# Designing a nanobody against a DUF4019 domain-containing protein from Pseudomonadota

Target sequence: MYTHLRLIFITLFFLSGCITQADQQQEADKIINDLHQAIQQKQWDAATQLFNPDFFKTEPKKHWQQQFGLLQEKLGEITGFHIASKSKDPRFGGDFYIYIISVRHEHGFSHETVTLFKSLDDKPLAISGYQIKAQRNP

Starting nanobody, numbered sequentially along the chain: QVQLVESGGGLVQAGGSLRLSCAASGSVGIILFAGWYRQAPGKQRELVAAIIFNGAIKYADSVKGRFTLSRDNAKNTVYLQMNSLKPEDTAVYYCNVLSAGDYWGQGTQVTVSS

All structures and binding outcomes here come from computed models of the complex, not from measurements.

## F33R and I57L

The bottom line on F33R with I57L is much poorer predicted binding, so the starting nanobody remains the parent sequence. In CDR1, F33 lies against target R91, F92 and F96, while I57 in CDR2 only grazes target F92. The mutant cannot be placed reliably on the target. Putting a positive charge beside target R91 is a plausible cause, though the two changes are not separated.

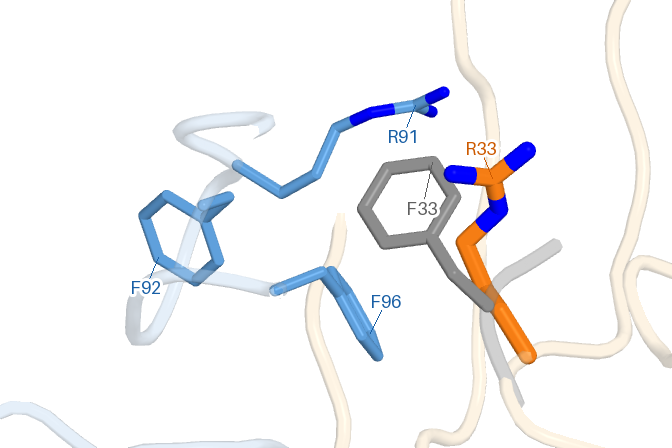
Close-up of F33R, with the old side chain in gray, the new one in orange, and target R91, F92 and F96 in blue. Dashes in these pictures mark polar contacts in a single prediction; only those that persist from model to model count as bonds in the text.

## L32F

When L32F is applied, modelled binding weakens sharply. L32 in CDR1 nestles against target F96, T115, S128 and G129. With phenylalanine there, no dependable binding position emerges, which suggests that the site accommodates a flexible aliphatic chain better than a rigid ring.

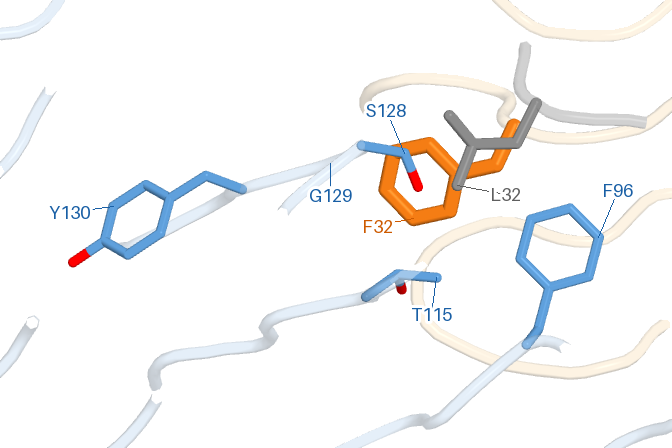
L32F with target F96, T115, S128, G129 and Y130.

## I30W and F33Y

The verdict on I30W with F33Y is improved predicted binding, and both CDR1 changes enter the parent sequence. I30 touches only target F55, whereas the larger W30 also reaches D54 and S128. Y33 keeps target R91 and F96 but lets go of F92.

Elsewhere, binder A56 meets target F92, and S99 and A100 in CDR3 form backbone hydrogen bonds to target T115. Binder L32, I52 and F53 each give up some contact. Broader coverage at position 30 may help, but neither change can take sole credit.

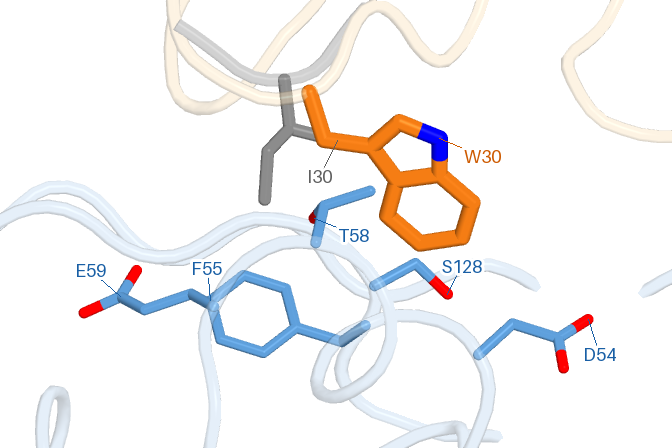
I30W with target D54, F55, T58, E59 and S128.

## K58I and L98W

Against the parent sequence, the mutant with K58I and L98W is predicted to be far weaker. K58 in CDR2 rests on target F92, and L98 in CDR3 on target R91 and F96. The mutant has no convincing bound arrangement. Tryptophan may crowd its site, or isoleucine may lack the reach of lysine.

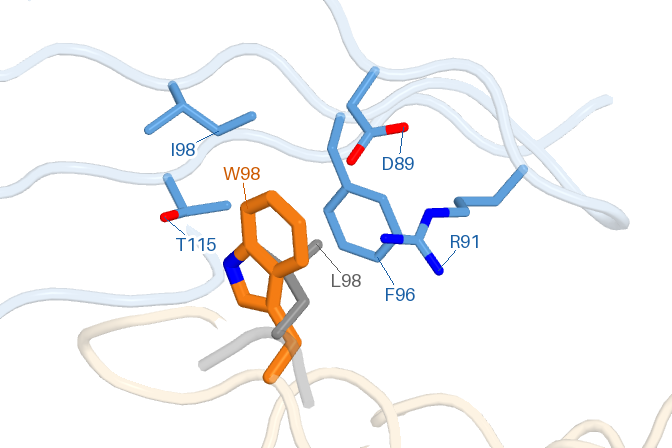
L98W with target D89, R91, F96, I98 and T115.

## A50W and F53W

Consider A50W with F53W: predicted affinity falls steeply. In CDR2, A50 just brushes target F92, and F53 leans on target F117. With tryptophan at both positions, the model finds no trustworthy fit. The added bulk may exceed the room available at either site.

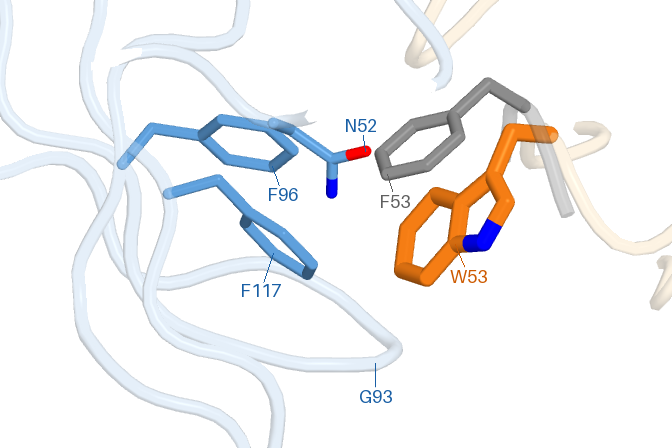
F53W with target N52, G93, F96 and F117.

## W30R

The change W30R is predicted to stabilize binding, and it joins the parent sequence. W30 lies against target D54, F55 and S128. R30 keeps the F55 contact and hydrogen-bonds to the backbone of target S128. Arginine offers a long nonpolar stem and a hydrogen-bonding tip, which seems to suit this partly aromatic, partly polar patch.

The nanobody also shifts. Its L32, Y33 and I52 regain target G129, F92 and F117, respectively, while A56, L98 and S99 lose some contact.

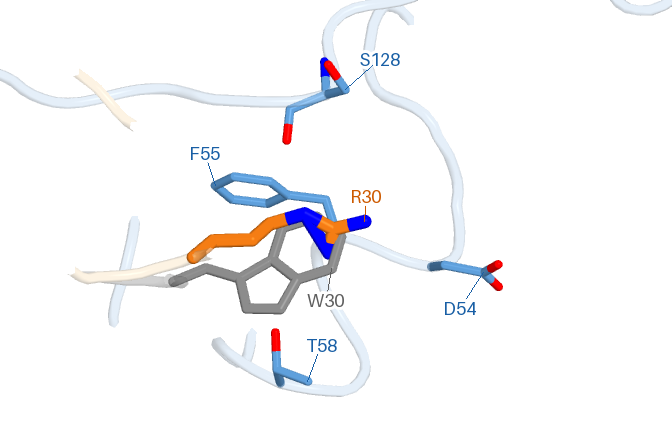
W30R with target D54, F55, T58 and S128.

## Y33F and A56T

For Y33F with A56T, the bottom line is essentially unaffected predicted binding, and the parent sequence stays. Either ring at position 33 meets target R91, F92 and F96, so the tyrosine hydroxyl appears dispensable here. In CDR2, T56 settles against target F92, which A56 only skims, and binder L98 regains target R91. These added contacts bring no clear benefit.

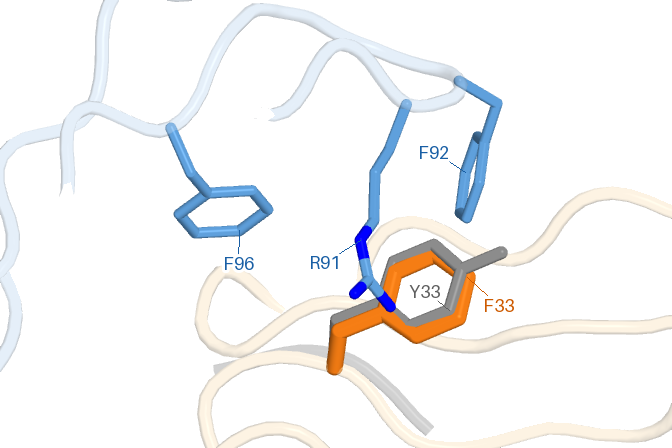
Y33F with target R91, F92 and F96.

## S27E and A56R

With S27E and A56R applied, binding is expected to strengthen, and both changes are carried forward. S27 in CDR1 has no consistent partner, while E27 makes glancing contact with target Q131 and K133. R56 lies against target F92, which alanine hardly reaches. Attraction between E27 and the target lysine could contribute, as could better coverage of the F92 ring.

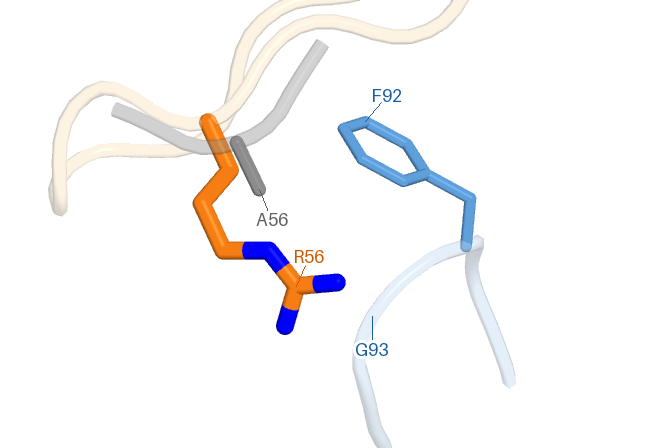
A56R with target F92 and G93.

## R56L

The verdict on R56L is roughly unchanged predicted binding, so R56 stays. Leucine contacts target F92 just as arginine does. This suggests that the positive charge is unnecessary and that nonpolar contact with the ring is enough.

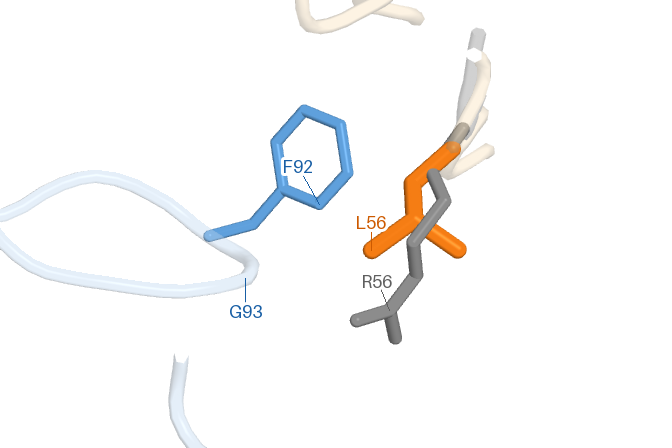
R56L with target F92 and G93.

## F53Y and S99A

Compared with the parent sequence, F53Y with S99A gives far weaker modelled binding. F53 now spans target F96, F117 and S128, but Y53 retains only F117. The added hydroxyl may be hard to accommodate there.

A99 forms a backbone hydrogen bond to target T115, which S99 only grazes. Binder A100 and E27 also gain backbone hydrogen bonds, to target T115 and Q131, while binder L32 loses target G129 and Y33 loses target F92. Extra hydrogen bonds apparently do not make up for the looser packing.

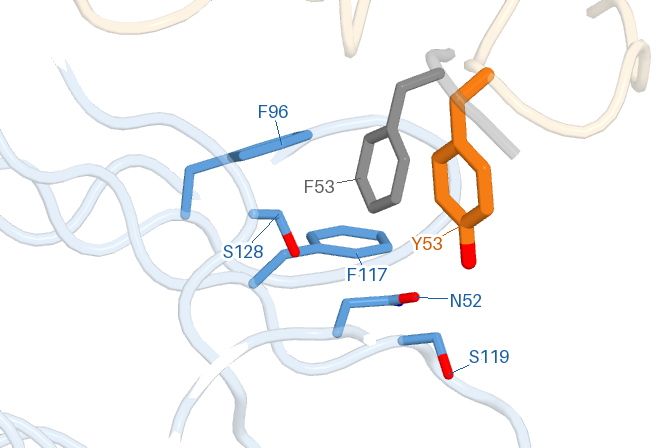
F53Y with target N52, F96, F117, S119 and S128.

## Y33I and L98F

Take Y33I with L98F: computed affinity is greatly lowered. I33 keeps target R91 and F96 but misses F92, which tyrosine reaches. F98 meets the same target residues as leucine, namely R91, F96 and I98. However, binder N96 loses its hydrogen bond to target R91, R56 leaves target F92, and A100 leaves target T113. Removing one ring or adding the other may unsettle the surrounding fit.

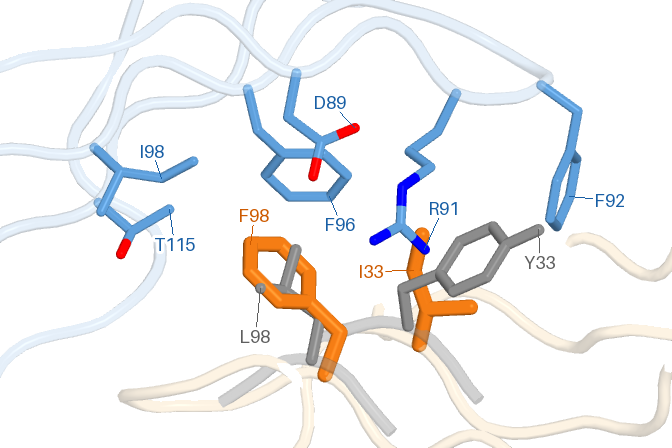
L98F and Y33I with target D89, R91, F92, F96, I98 and T115.

## L32Y

The change L32Y is predicted to be strongly destabilizing for binding. Leucine's fit against target F96, T115, S128 and G129 gives way to a complex that cannot be modelled with confidence. Together with L32F, this points to a site too confined for an aromatic ring.

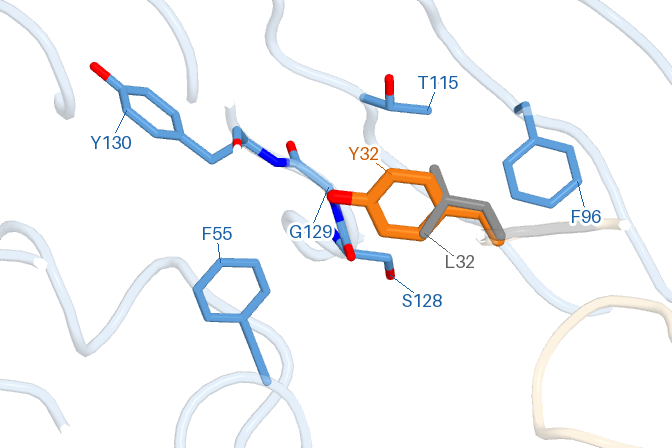
L32Y, with the mutant laid onto the earlier design's pose, beside target F55, F96, T115, S128, G129 and Y130.

## R30I and Y33F

The bottom line on R30I with Y33F is much poorer computed binding. In the current parent sequence, R30 lies against target F55 and hydrogen-bonds to its backbone and to target T58. I30 keeps only the nonpolar contact. F33 holds target R91 and F96 but loses F92. Since Y33F was tolerated alongside A56T, the loss of arginine's hydrogen bonds is the likelier cause.

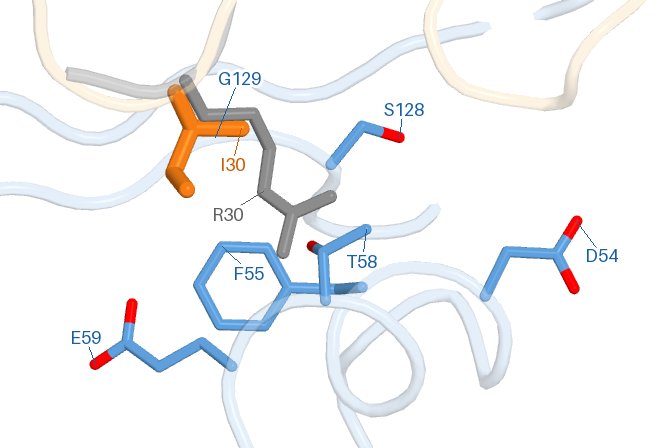
R30I with target D54, F55, T58, E59, S128 and G129.

## A50Q and L98Y

When A50Q and L98Y are applied, predicted binding weakens drastically. A50 sits against target F92, and L98 against target R91, F96 and I98. Both replacements are larger and more polar, and the mutant finds no reliable placement. Crowding or burial of a polar group at either site could be responsible.

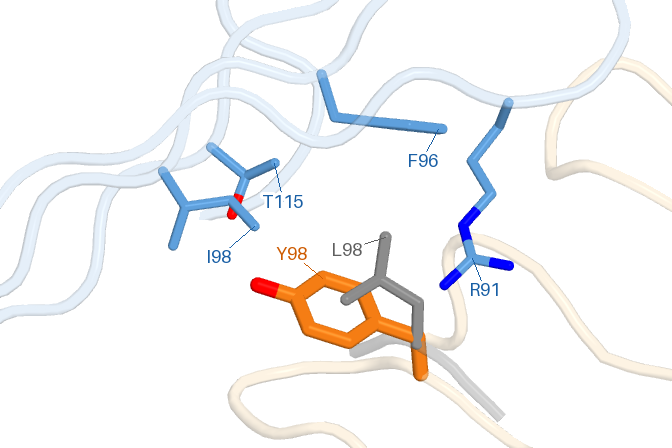
L98Y with target R91, F96, I98 and T115.

## L32V and D102W

The verdict on L32V with D102W is greatly reduced predicted binding. The shorter V32 keeps target F96 but loses T115, S128 and G129. D102 in CDR3 forms a salt bridge with target R91, despite lying near the like-charged target D89. W102 trades that bridge for a hydrogen bond to D89 and packing against target D89, R91 and I98.

Binder F53 gains target N52, but N96 loses its hydrogen bond to target R91, and R56 and A100 also lose contacts. An underfilled site at position 32 and weaker polar pairing with R91 are both plausible explanations.

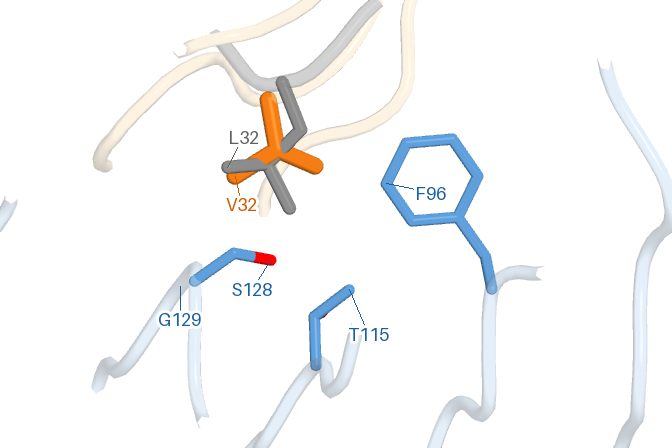
L32V with target F96, T115, S128 and G129.

## R30P and L32I

Relative to the parent sequence, R30P with L32I is predicted to be weaker. Proline cannot supply arginine's hydrogen bonds, and it leaves target F55 and T58 for T113, G129, Y130 and Q131. I32 keeps target F96 and T115 and gains I98, but loses S128 and G129. Neighbouring contacts also rearrange, with binder R56 leaving target F92. CDR1 seems to settle into a less favorable position.

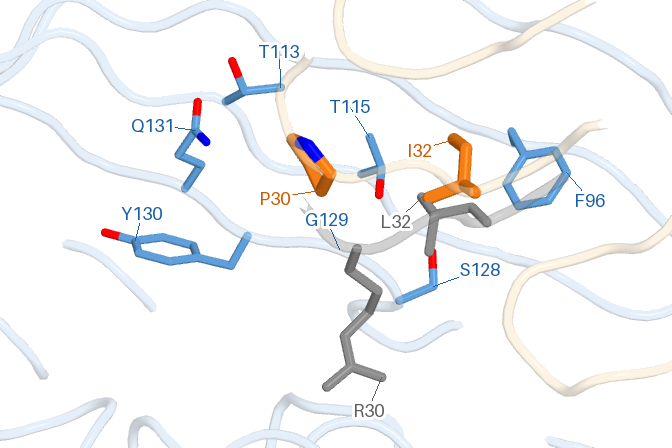
L32I and R30P with target F96, T113, T115, S128, G129, Y130 and Q131.

## R30F and L32F

Consider R30F with L32F: expected affinity drops sharply. F30 touches target D54 and F55 without arginine's hydrogen bonds. F32 keeps target F96 and S128 and reaches N52, but loses T115 and G129. Binder Y33 and F53 lose target F92 and F96, respectively. L32F was already damaging alone, so the share due to R30F is uncertain.

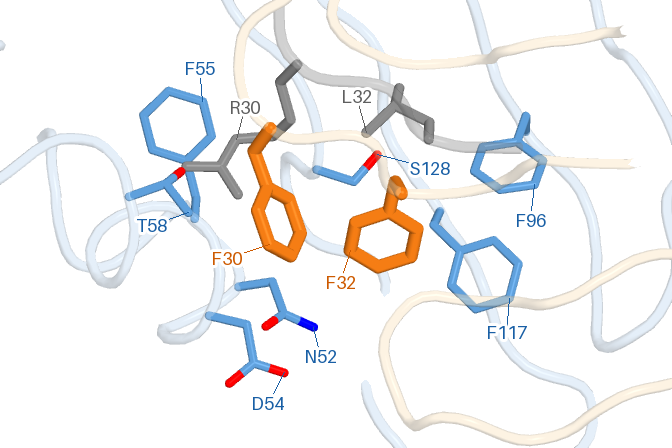
L32F and R30F with target N52, D54, F55, T58, F96, F117 and S128.

## R30Y and L98D

The pair R30Y and L98D is computed to destabilize binding severely, leaving no credible bound arrangement. Tyrosine replaces the arginine that bonds to target F55 and T58. Aspartate replaces the leucine lying against target R91, F96 and I98, putting a charge on a largely nonpolar patch. Either change could account for the loss.

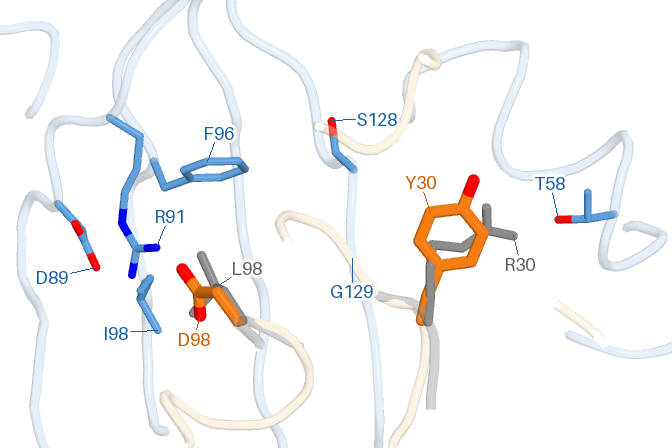
R30Y and L98D, with the mutant laid onto the earlier design's pose, beside target T58, D89, R91, F96, I98, S128 and G129.

## The final design

The best design carries S27E, I30R, F33Y and A56R. It is predicted to bind far better than the starting nanobody, and its interface is modelled with confidence.

Final sequence: QVQLVESGGGLVQAGGSLRLSCAASGEVGRILYAGWYRQAPGKQRELVAAIIFNGRIKYADSVKGRFTLSRDNAKNTVYLQMNSLKPEDTAVYYCNVLSAGDYWGQGTQVTVSS

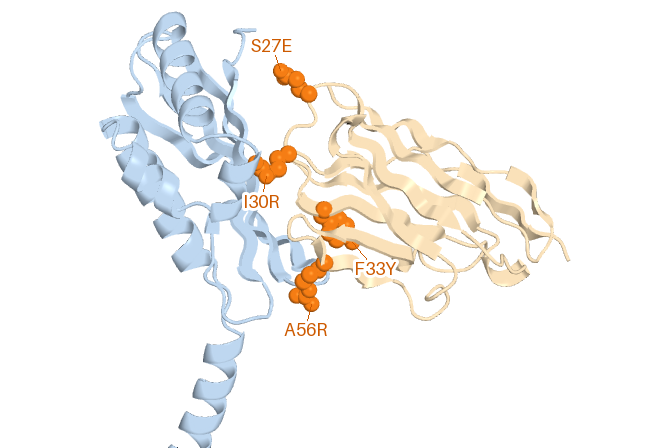
The whole final complex, with the target in pale blue, the binder in pale orange, and side chains that differ from the start as orange spheres.

## What this target wants from a binder

The predictions favor close nonpolar coverage of target F92, F96 and F117, supported by polar contacts. In CDR1, they favor arginine at position 30, bonding to target T58 and the F55 backbone. They favor leucine at 32 and an aromatic ring at 33, where tyrosine and phenylalanine appear similar. E27 may help, though its effect is not isolated.

In CDR2, the favored design keeps F53 against target F96, F117 and S128, and surrounds target F92 with A50, I52, K58 and either arginine or leucine at 56. In CDR3, it keeps L98 against target R91, F96 and I98, while N96 and D102 give target R91 polar partners.

The clearest thing to avoid is an aromatic ring at binder position 32. Evidence from paired changes also argues against valine or isoleucine there, nonaromatic residues at 33, larger side chains at 50 and 53, aromatic or acidic residues at 98, and giving up R30 or D102.